Substitutions in a minibinder against a MerR-like DNA binding protein

The target is a MerR-like DNA binding protein from Micromonosporaceae, possibly a single domain of it.

Target sequence: MITNPVTGEEWGTAFEIAAALGADITPKMIRNWATRDGLPAARLTGPGRGAVYYPLPAAEEIEQRKRSSRRGRPRTVRAA

Starting binder: SEREENRREAVRIVNLFVARLRRESGASEEKIERVKREAIRQVLKFEELPLSARQLIFLDAVKRHIPDLPASKMKEILSEVAREVQ

Here is the predicted structure of the unmutated complex.
């Protein structure tokens, strides 16, 4: 994870973002959100060679939107 | 076209970052040009980027070529350009 020092926004690789969002979220889904749903992306060096990074807050918003708008799936039981 | 306009705006924003870096860092023009080239190359890989992503791309390029720039100075440069473009 990398933090933007001006905004405080955390950015992570597809793996890091998927892990932060939950067990049912995969890195492939994160990459697809960048292609299909307007998730911002940037290539950054980070601690290693370089990878594509994505903003965690924007990924959280996309996940919430997709959860709310699912069609053709069995009803989801909401926990209290 | 909108794509061409977005690319020109992306380059314009990098040039604002570079202008402040040139004024504030004391770094050689050669190092500043390396930062500029890398930042432009990276921002142009994407059709659209929010300002927060552009800040991270520029920060990454500065850390690679001017690693001794104080973090407080870098944050100031990023913040001042953000105010100019919003």
């Amino acid at each position: 994870m990398i933090t933007n020092p001006v905004t405080g926004e955390e950015w992570g690789t597809a793996f890091e973002i998927a892990a932060a969002l939950g067990a049912d979220i995969t890195p492939k889904m994160i990459r697809n959100w960048a292609t299909r749903d307007g998730l911002p992306a940037a290539r950054l060096t980070g601690p290693g060679r370089g990878a594509v990074y994505y903003p965690l807050p924007a990924a959280e918003e996309i996940e919430q939107r997709k959860r709310s708008s699912r069609r053709g799936r069995p009803r989801t039981v909401r926990a209290a | 076209s909108e794509r061409e306009e977005n690319r020109r705006e992306a380059v314009r924003i990098v040039n604002l970052f570079v202008a402040r870096l040139r004024r504030e860092s004391g770094a050689s023009e050669e190092k500043i040009e390396r930062v500029k080239r890398e930042a432009i190359r990276q921002v142009l890989k994407f059709e659209e980027l929010p300002l927060s992503a552009r800040q991270l791309i520029f920060l990454d390029a500065v850390k690679r070529h001017i690693p001794d720039l104080p973090a407080s100075k870098m944050k100031e440069i990023l913040s001042e350009v953000a105010r100019e473009v919003q």

Every structure and binding outcome here comes from computer predictions of the complex, not from measurement.

In the starting binder, our first incumbent, F46 on helix 2 rests against target A41 and A42, and L78 on helix 4 against target V6. Is predicted binding preserved, improved or reduced following F46->M + L78->Y?

Result: Greatly reduced. The mutant cannot be placed on the target with confidence. The bulkier tyrosine may crowd target V6, but the effects of the two substitutions cannot be separated.

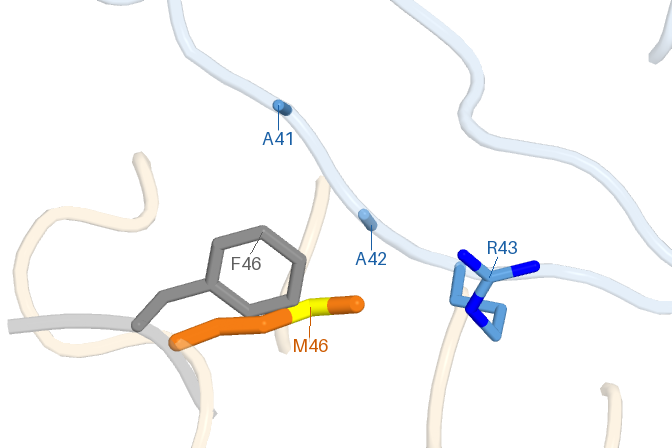
F46->M near target A41, A42 and R43, with the mutant laid onto the earlier pose, the old side chain gray, the new one orange and target residues blue. Each close-up shows one of several predicted models, with close polar atoms joined by dashes; the text counts only contacts that most of the models share.

Binder D60, on helix 3, lies against target L44 and T45 and hydrogen-bonds to the backbone and side chain of T45. Would you expect D60->F to destabilise the complex?

Result: Yes, the complex is likely destabilised severely. No reliable binding arrangement emerges. A phenyl ring cannot replace the carboxylate's hydrogen bonds, which probably help anchor the helix.

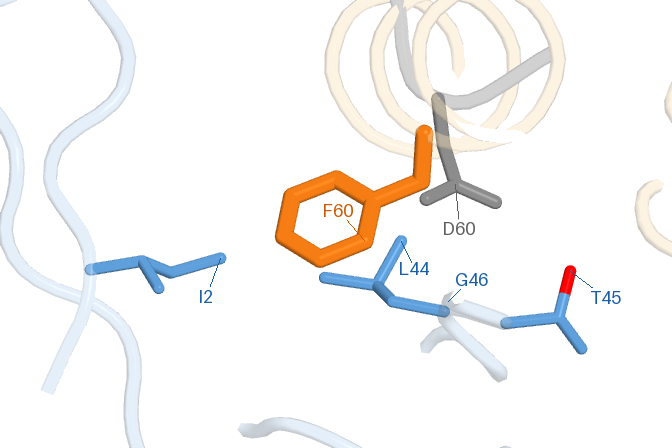
D60->F with target I2, L44, T45 and G46.

Binder F46 touches target A41 and A42, while L56 on helix 3 sits among target N4, W11 and L44. Would one anticipate F46->S + L56->M binding less well than the incumbent?

Result: No, one would expect better binding, and this mutant becomes the incumbent. Binder S46 makes no lasting contact and Q55 loses its packing on target V6, but M56 keeps the leucine's partners and adds target I2 and T3. The longer, flexible methionine plausibly fills this patch better, although neither substitution is tested alone.

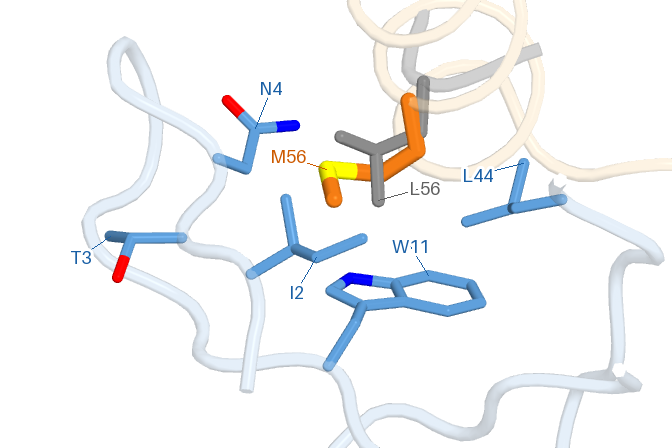
L56->M with target I2, T3, N4, W11 and L44.

Binder A39, on helix 2, has no consistent contact with the target. Is A39->L a gain or a loss for predicted binding?

Result: Seemingly a gain, and it is carried forward. L39 also stays off the target. Elsewhere, binder Q55 regains target V6, and binder D60 loses its hydrogen bond to the side chain of target T45. The larger hydrophobic residue may improve packing within the binder, an indirect effect that these contacts cannot confirm.

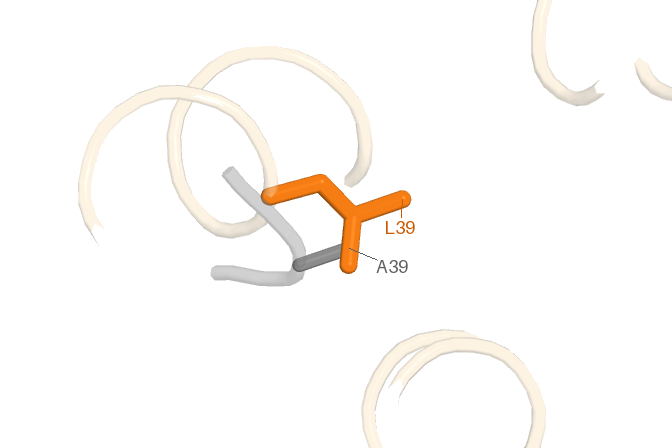
A39->L, with no target residue near enough to draw.

Binder E48 lies in the loop between helices 2 and 3, without a regular partner on the target. Is the E48->T version predicted to be a better binder than the incumbent?

Result: No, they are on par, and the incumbent stays. Threonine finds no partner either, so the charge here appears dispensable.

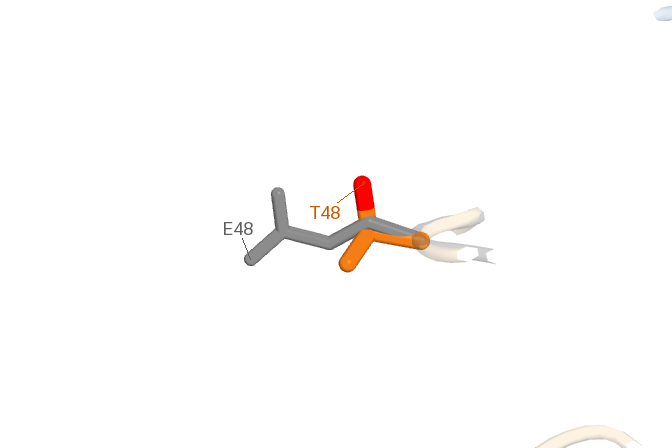
E48->T, with no target residue close by.

Binder R37 and S46, on helix 2, make no lasting target contact, while R64 on helix 3 leans on target T45. If R37->Q + S46->E + R64->H were built, would it be expected to beat the incumbent at binding?

Result: Probably not; they would be even, so none of these is kept. Q37 and E46 remain unengaged, and H64 lies against target G46 instead. One peripheral contact may simply stand in for another.

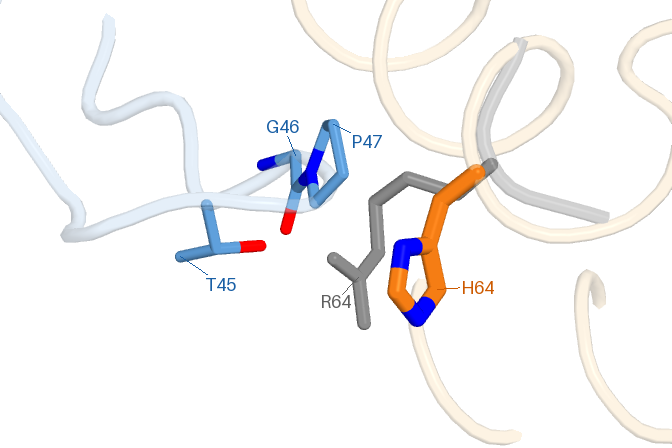
R64->H with target T45, G46 and P47.

Binder S79, on helix 4, only grazes target V6. Does S79->L preserve, improve or reduce predicted binding?

Result: Binding is preserved in the model, and the incumbent stands. Leucine does settle against target V6, but an added hydrophobic contact need not bring an overall gain.

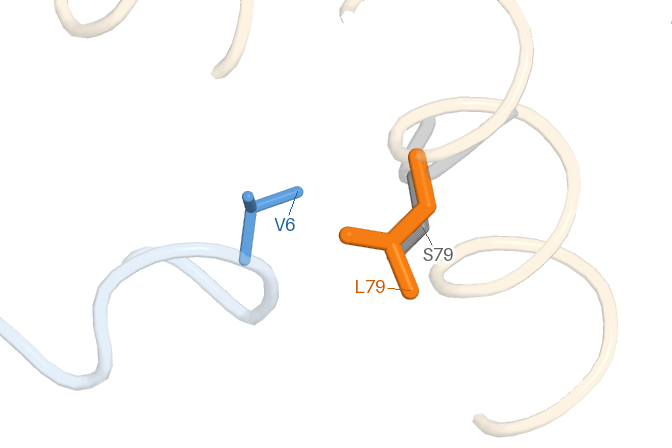
S79->L beside target V6.

Binder D60 now touches target L44 and T45 and hydrogen-bonds to the backbone of target T45 and G46. Would you expect D60->R to destabilise the complex?

Result: Yes, the complex is likely destabilised. R60 keeps the packing and a backbone bond to target T45 but loses the one to G46. New contacts from binder E38 to target T45 and from binder I57 to target L44 do not compensate. Together with the phenylalanine mutant, this suggests that the target loop prefers a compact hydrogen-bond acceptor.

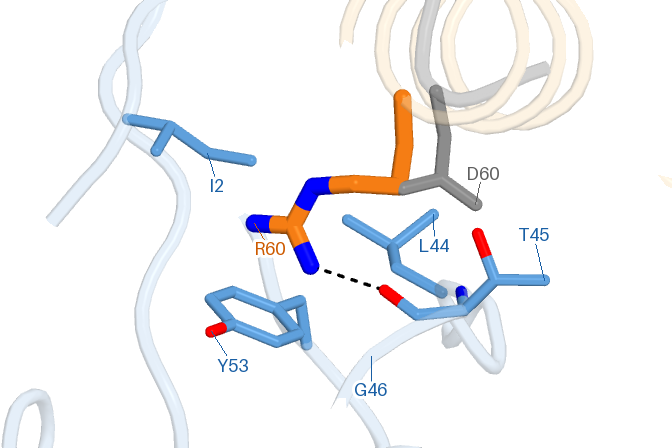
D60->R with target I2, L44, T45, G46 and Y53.

On binder helix 2, E38 brushes target T45, while S46 and the adjoining loop residue E47 have no firm target contact. Would one anticipate E38->Q + S46->E + E47->G binding less well than the incumbent?

Result: No, better binding is predicted, and all three enter the incumbent. Q38 hydrogen-bonds to target T45, E46 just reaches target R43, and G47 stays off the target. Binder Q42 gains a bond to the backbone of target R43, and binder D60 recovers its bond to the side chain of target T45, although binder R64 stops packing there. The richer polar network may explain the gain, perhaps helped by a more flexible loop, but no single substitution can take the credit.

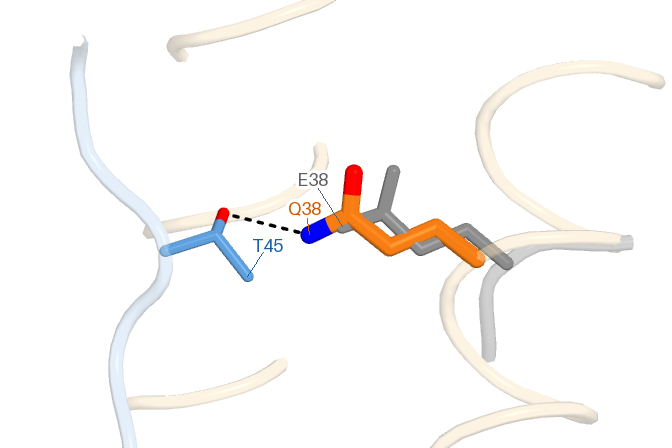
E38->Q beside target T45.

Binder E24, on helix 1, does not engage the target, and S79 still skims target V6. Is E24->K + S79->L a gain or a loss for predicted binding?

Result: Seemingly a loss. K24 remains unengaged and L79 again meets target V6, but binder P50 loses contact with target P40. A small shift in how the binder sits could be responsible.

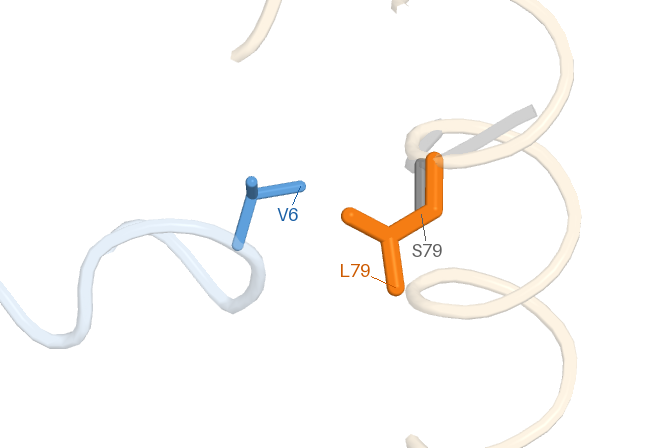
S79->L in the double mutant, beside target V6.

Binder E24 has no regular target partner in the incumbent. Is the version with E24->K alone predicted to be a better binder?

Result: No, they are on par, and E24 stays. Lysine gains no contact. The preceding loss therefore seems to involve S79->L, either in this newer background or in combination with the lysine.

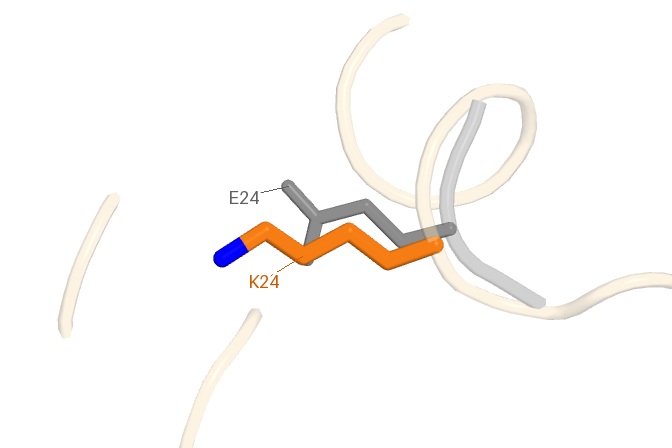
E24->K, with no target residue within drawing range.

Binder Q55, on helix 3, hydrogen-bonds to target N4 and rests on target V6. Assuming Q55->L were built, would it be expected to beat the incumbent at binding?

Result: Probably not; it would fall short. Leucine keeps the contact with target V6 but cannot hydrogen-bond to N4, and the backbone bond from binder S52 to that residue also disappears. The glutamine amide apparently helps position this end of the helix.

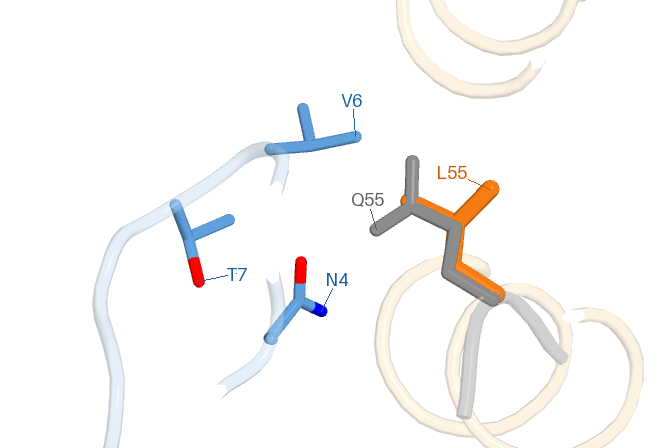
Q55->L with target N4, V6 and T7.

Binder R22, on helix 1, has no lasting target contact, Q38 hydrogen-bonds to target T45, and R64 lightly touches target T45 and G46. Is predicted binding preserved, improved or reduced following R22->A + Q38->E + R64->H?

Result: Reduced. E38 still bonds to target T45 and H64 grazes target G46 and P47, so the contacts offer little explanation. All three substitutions make the binder more negative, which might contribute.

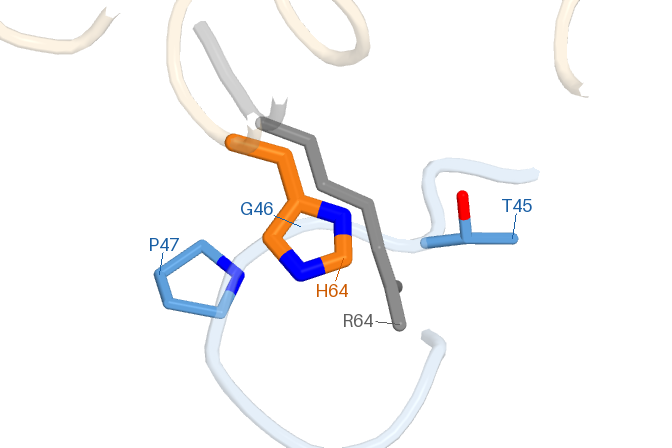
R64->H in this triple mutant, with target T45, G46 and P47.

Neither binder E29, on helix 2, nor I66, in the loop after helix 3, holds on to the target. Would you expect E29->P + I66->V to destabilise the complex?

Result: Yes, it is likely destabilised. The new residues also stay off the target, yet binder S52 loses its backbone hydrogen bond to target N4. A change in backbone geometry or internal packing may carry through to the interface.

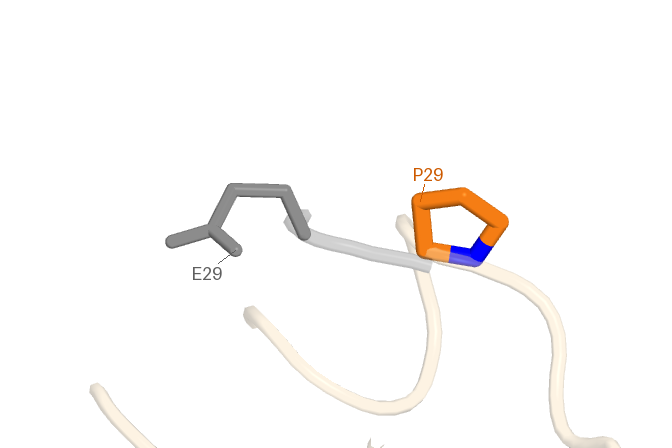
E29->P, with no target residue nearby.

Binder F17, on helix 1, makes no consistent target contact. Would one anticipate F17->M binding less well than the incumbent?

Result: Yes, weaker binding is predicted. M17 does not engage the target either, so the contacts leave the loss unexplained. The aromatic ring may support the binder's own fold.

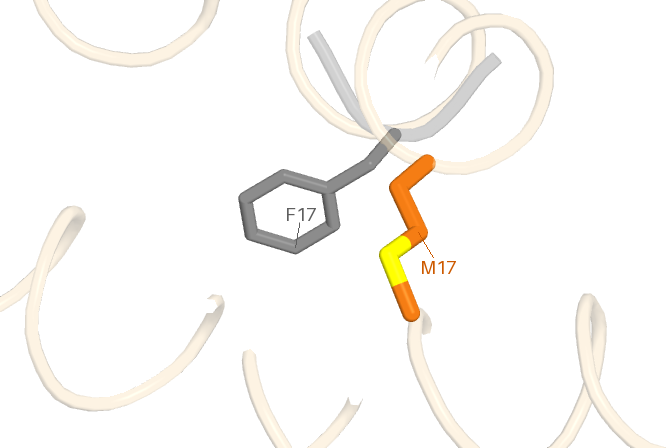
F17->M, with no target residue close enough to show.

Binder loop residue L49 brushes target A41, while on helix 3, I57 rests on target A42 and L59 on target P5. Is L49->I + I57->W + L59->A a gain or a loss for predicted binding?

Result: Seemingly a large loss. I49 leaves the target, W57 lies against target L44 instead of A42, and A59 still meets target P5. Binder M74 and K75 pick up target P5 and V6 respectively, but binder P50 loses target P40 and binder S52 its backbone bond to target N4. Adding bulk at one point on helix 3 while removing it at another may tilt the binder.

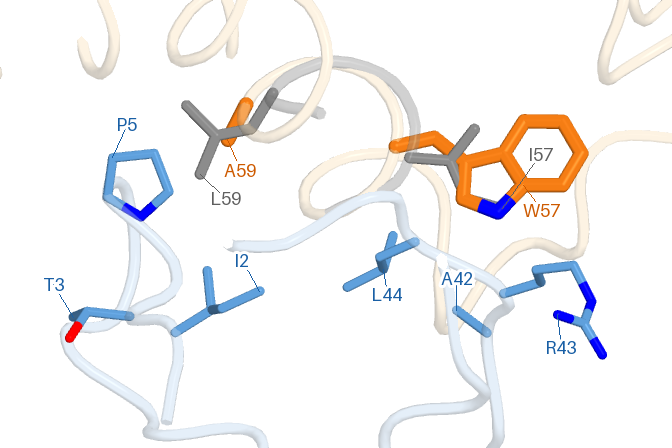
I57->W and L59->A with target I2, T3, P5, A42, R43 and L44.

Binder I57 touches target A42, while on helix 4, K75 touches target P5 and L78 covers target P5 and V6. Is the I57->F + K75->M + L78->M version predicted to be a better binder than the incumbent?

Result: No, it is predicted to be a much poorer one. F57 reaches target A42 and L44, M75 keeps target P5, and M78 retains only target V6. Binder Q42 loses its bond to the backbone of target R43, and binder M56 loses target T3. An aromatic ring at binder position 57 may wedge the surfaces apart, though both mutants carrying one have other substitutions too.

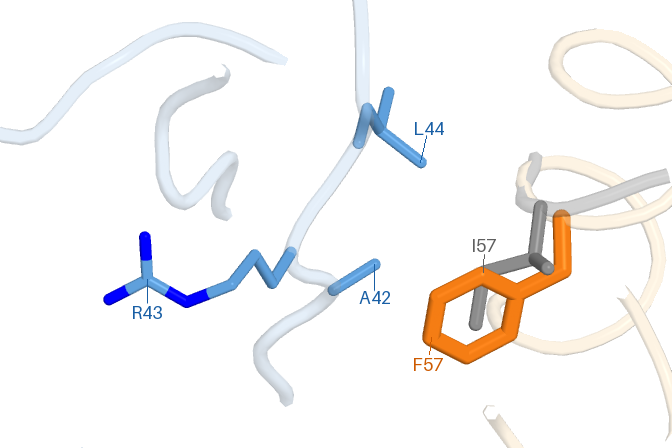
I57->F with target A42, R43 and L44.

The best design overall is the last incumbent, which carries E38->Q + A39->L + F46->E + E47->G + L56->M relative to the start. It is predicted to bind far better than the starting binder, with a confidently modelled interface.

Final binder: SEREENRREAVRIVNLFVARLRRESGASEEKIERVKRQLIRQVLKEGELPLSARQMIFLDAVKRHIPDLPASKMKEILSEVAREVQ

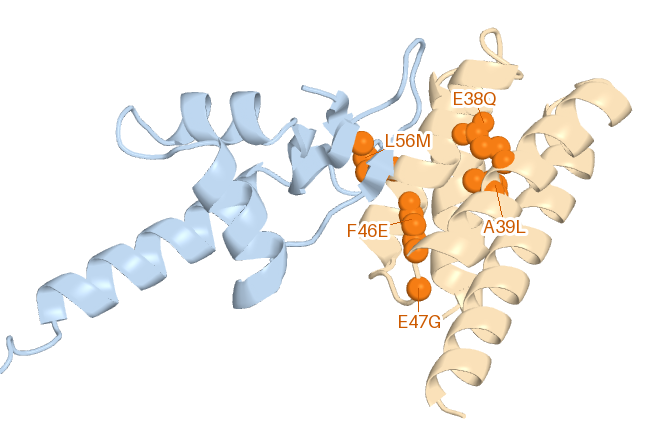
The final complex, with the target pale blue, the binder pale orange and the side chains that differ from the start as orange spheres.

The predictions favor a binder whose helix 3 lays hydrophobic side chains across the target's strands and nearby loop. Binder M56 spans target I2, T3, N4, W11 and L44, flanked by binder A53 on target W11, I57 on target A42 and L59 on target P5. At the edges, binder P50 meets target P40, K75 meets target P5, and L78 covers target P5 and V6.

Around this patch they favor polar anchors: glutamine at binder position 55 and the backbone of S52 for target N4, and aspartate at binder position 60 for target T45 and G46. Binder Q38 and Q42 add hydrogen bonds to target T45 and the backbone of target R43. Off the interface, the models prefer leucine to alanine at binder position 39 and phenylalanine to methionine at 17.

The predictions argue against phenylalanine or arginine at binder position 60 and leucine at 55, and show no benefit from leucine at 79. They also disfavor aromatic residues at 57 and replacements for L78, although that evidence comes only from mutants with several substitutions.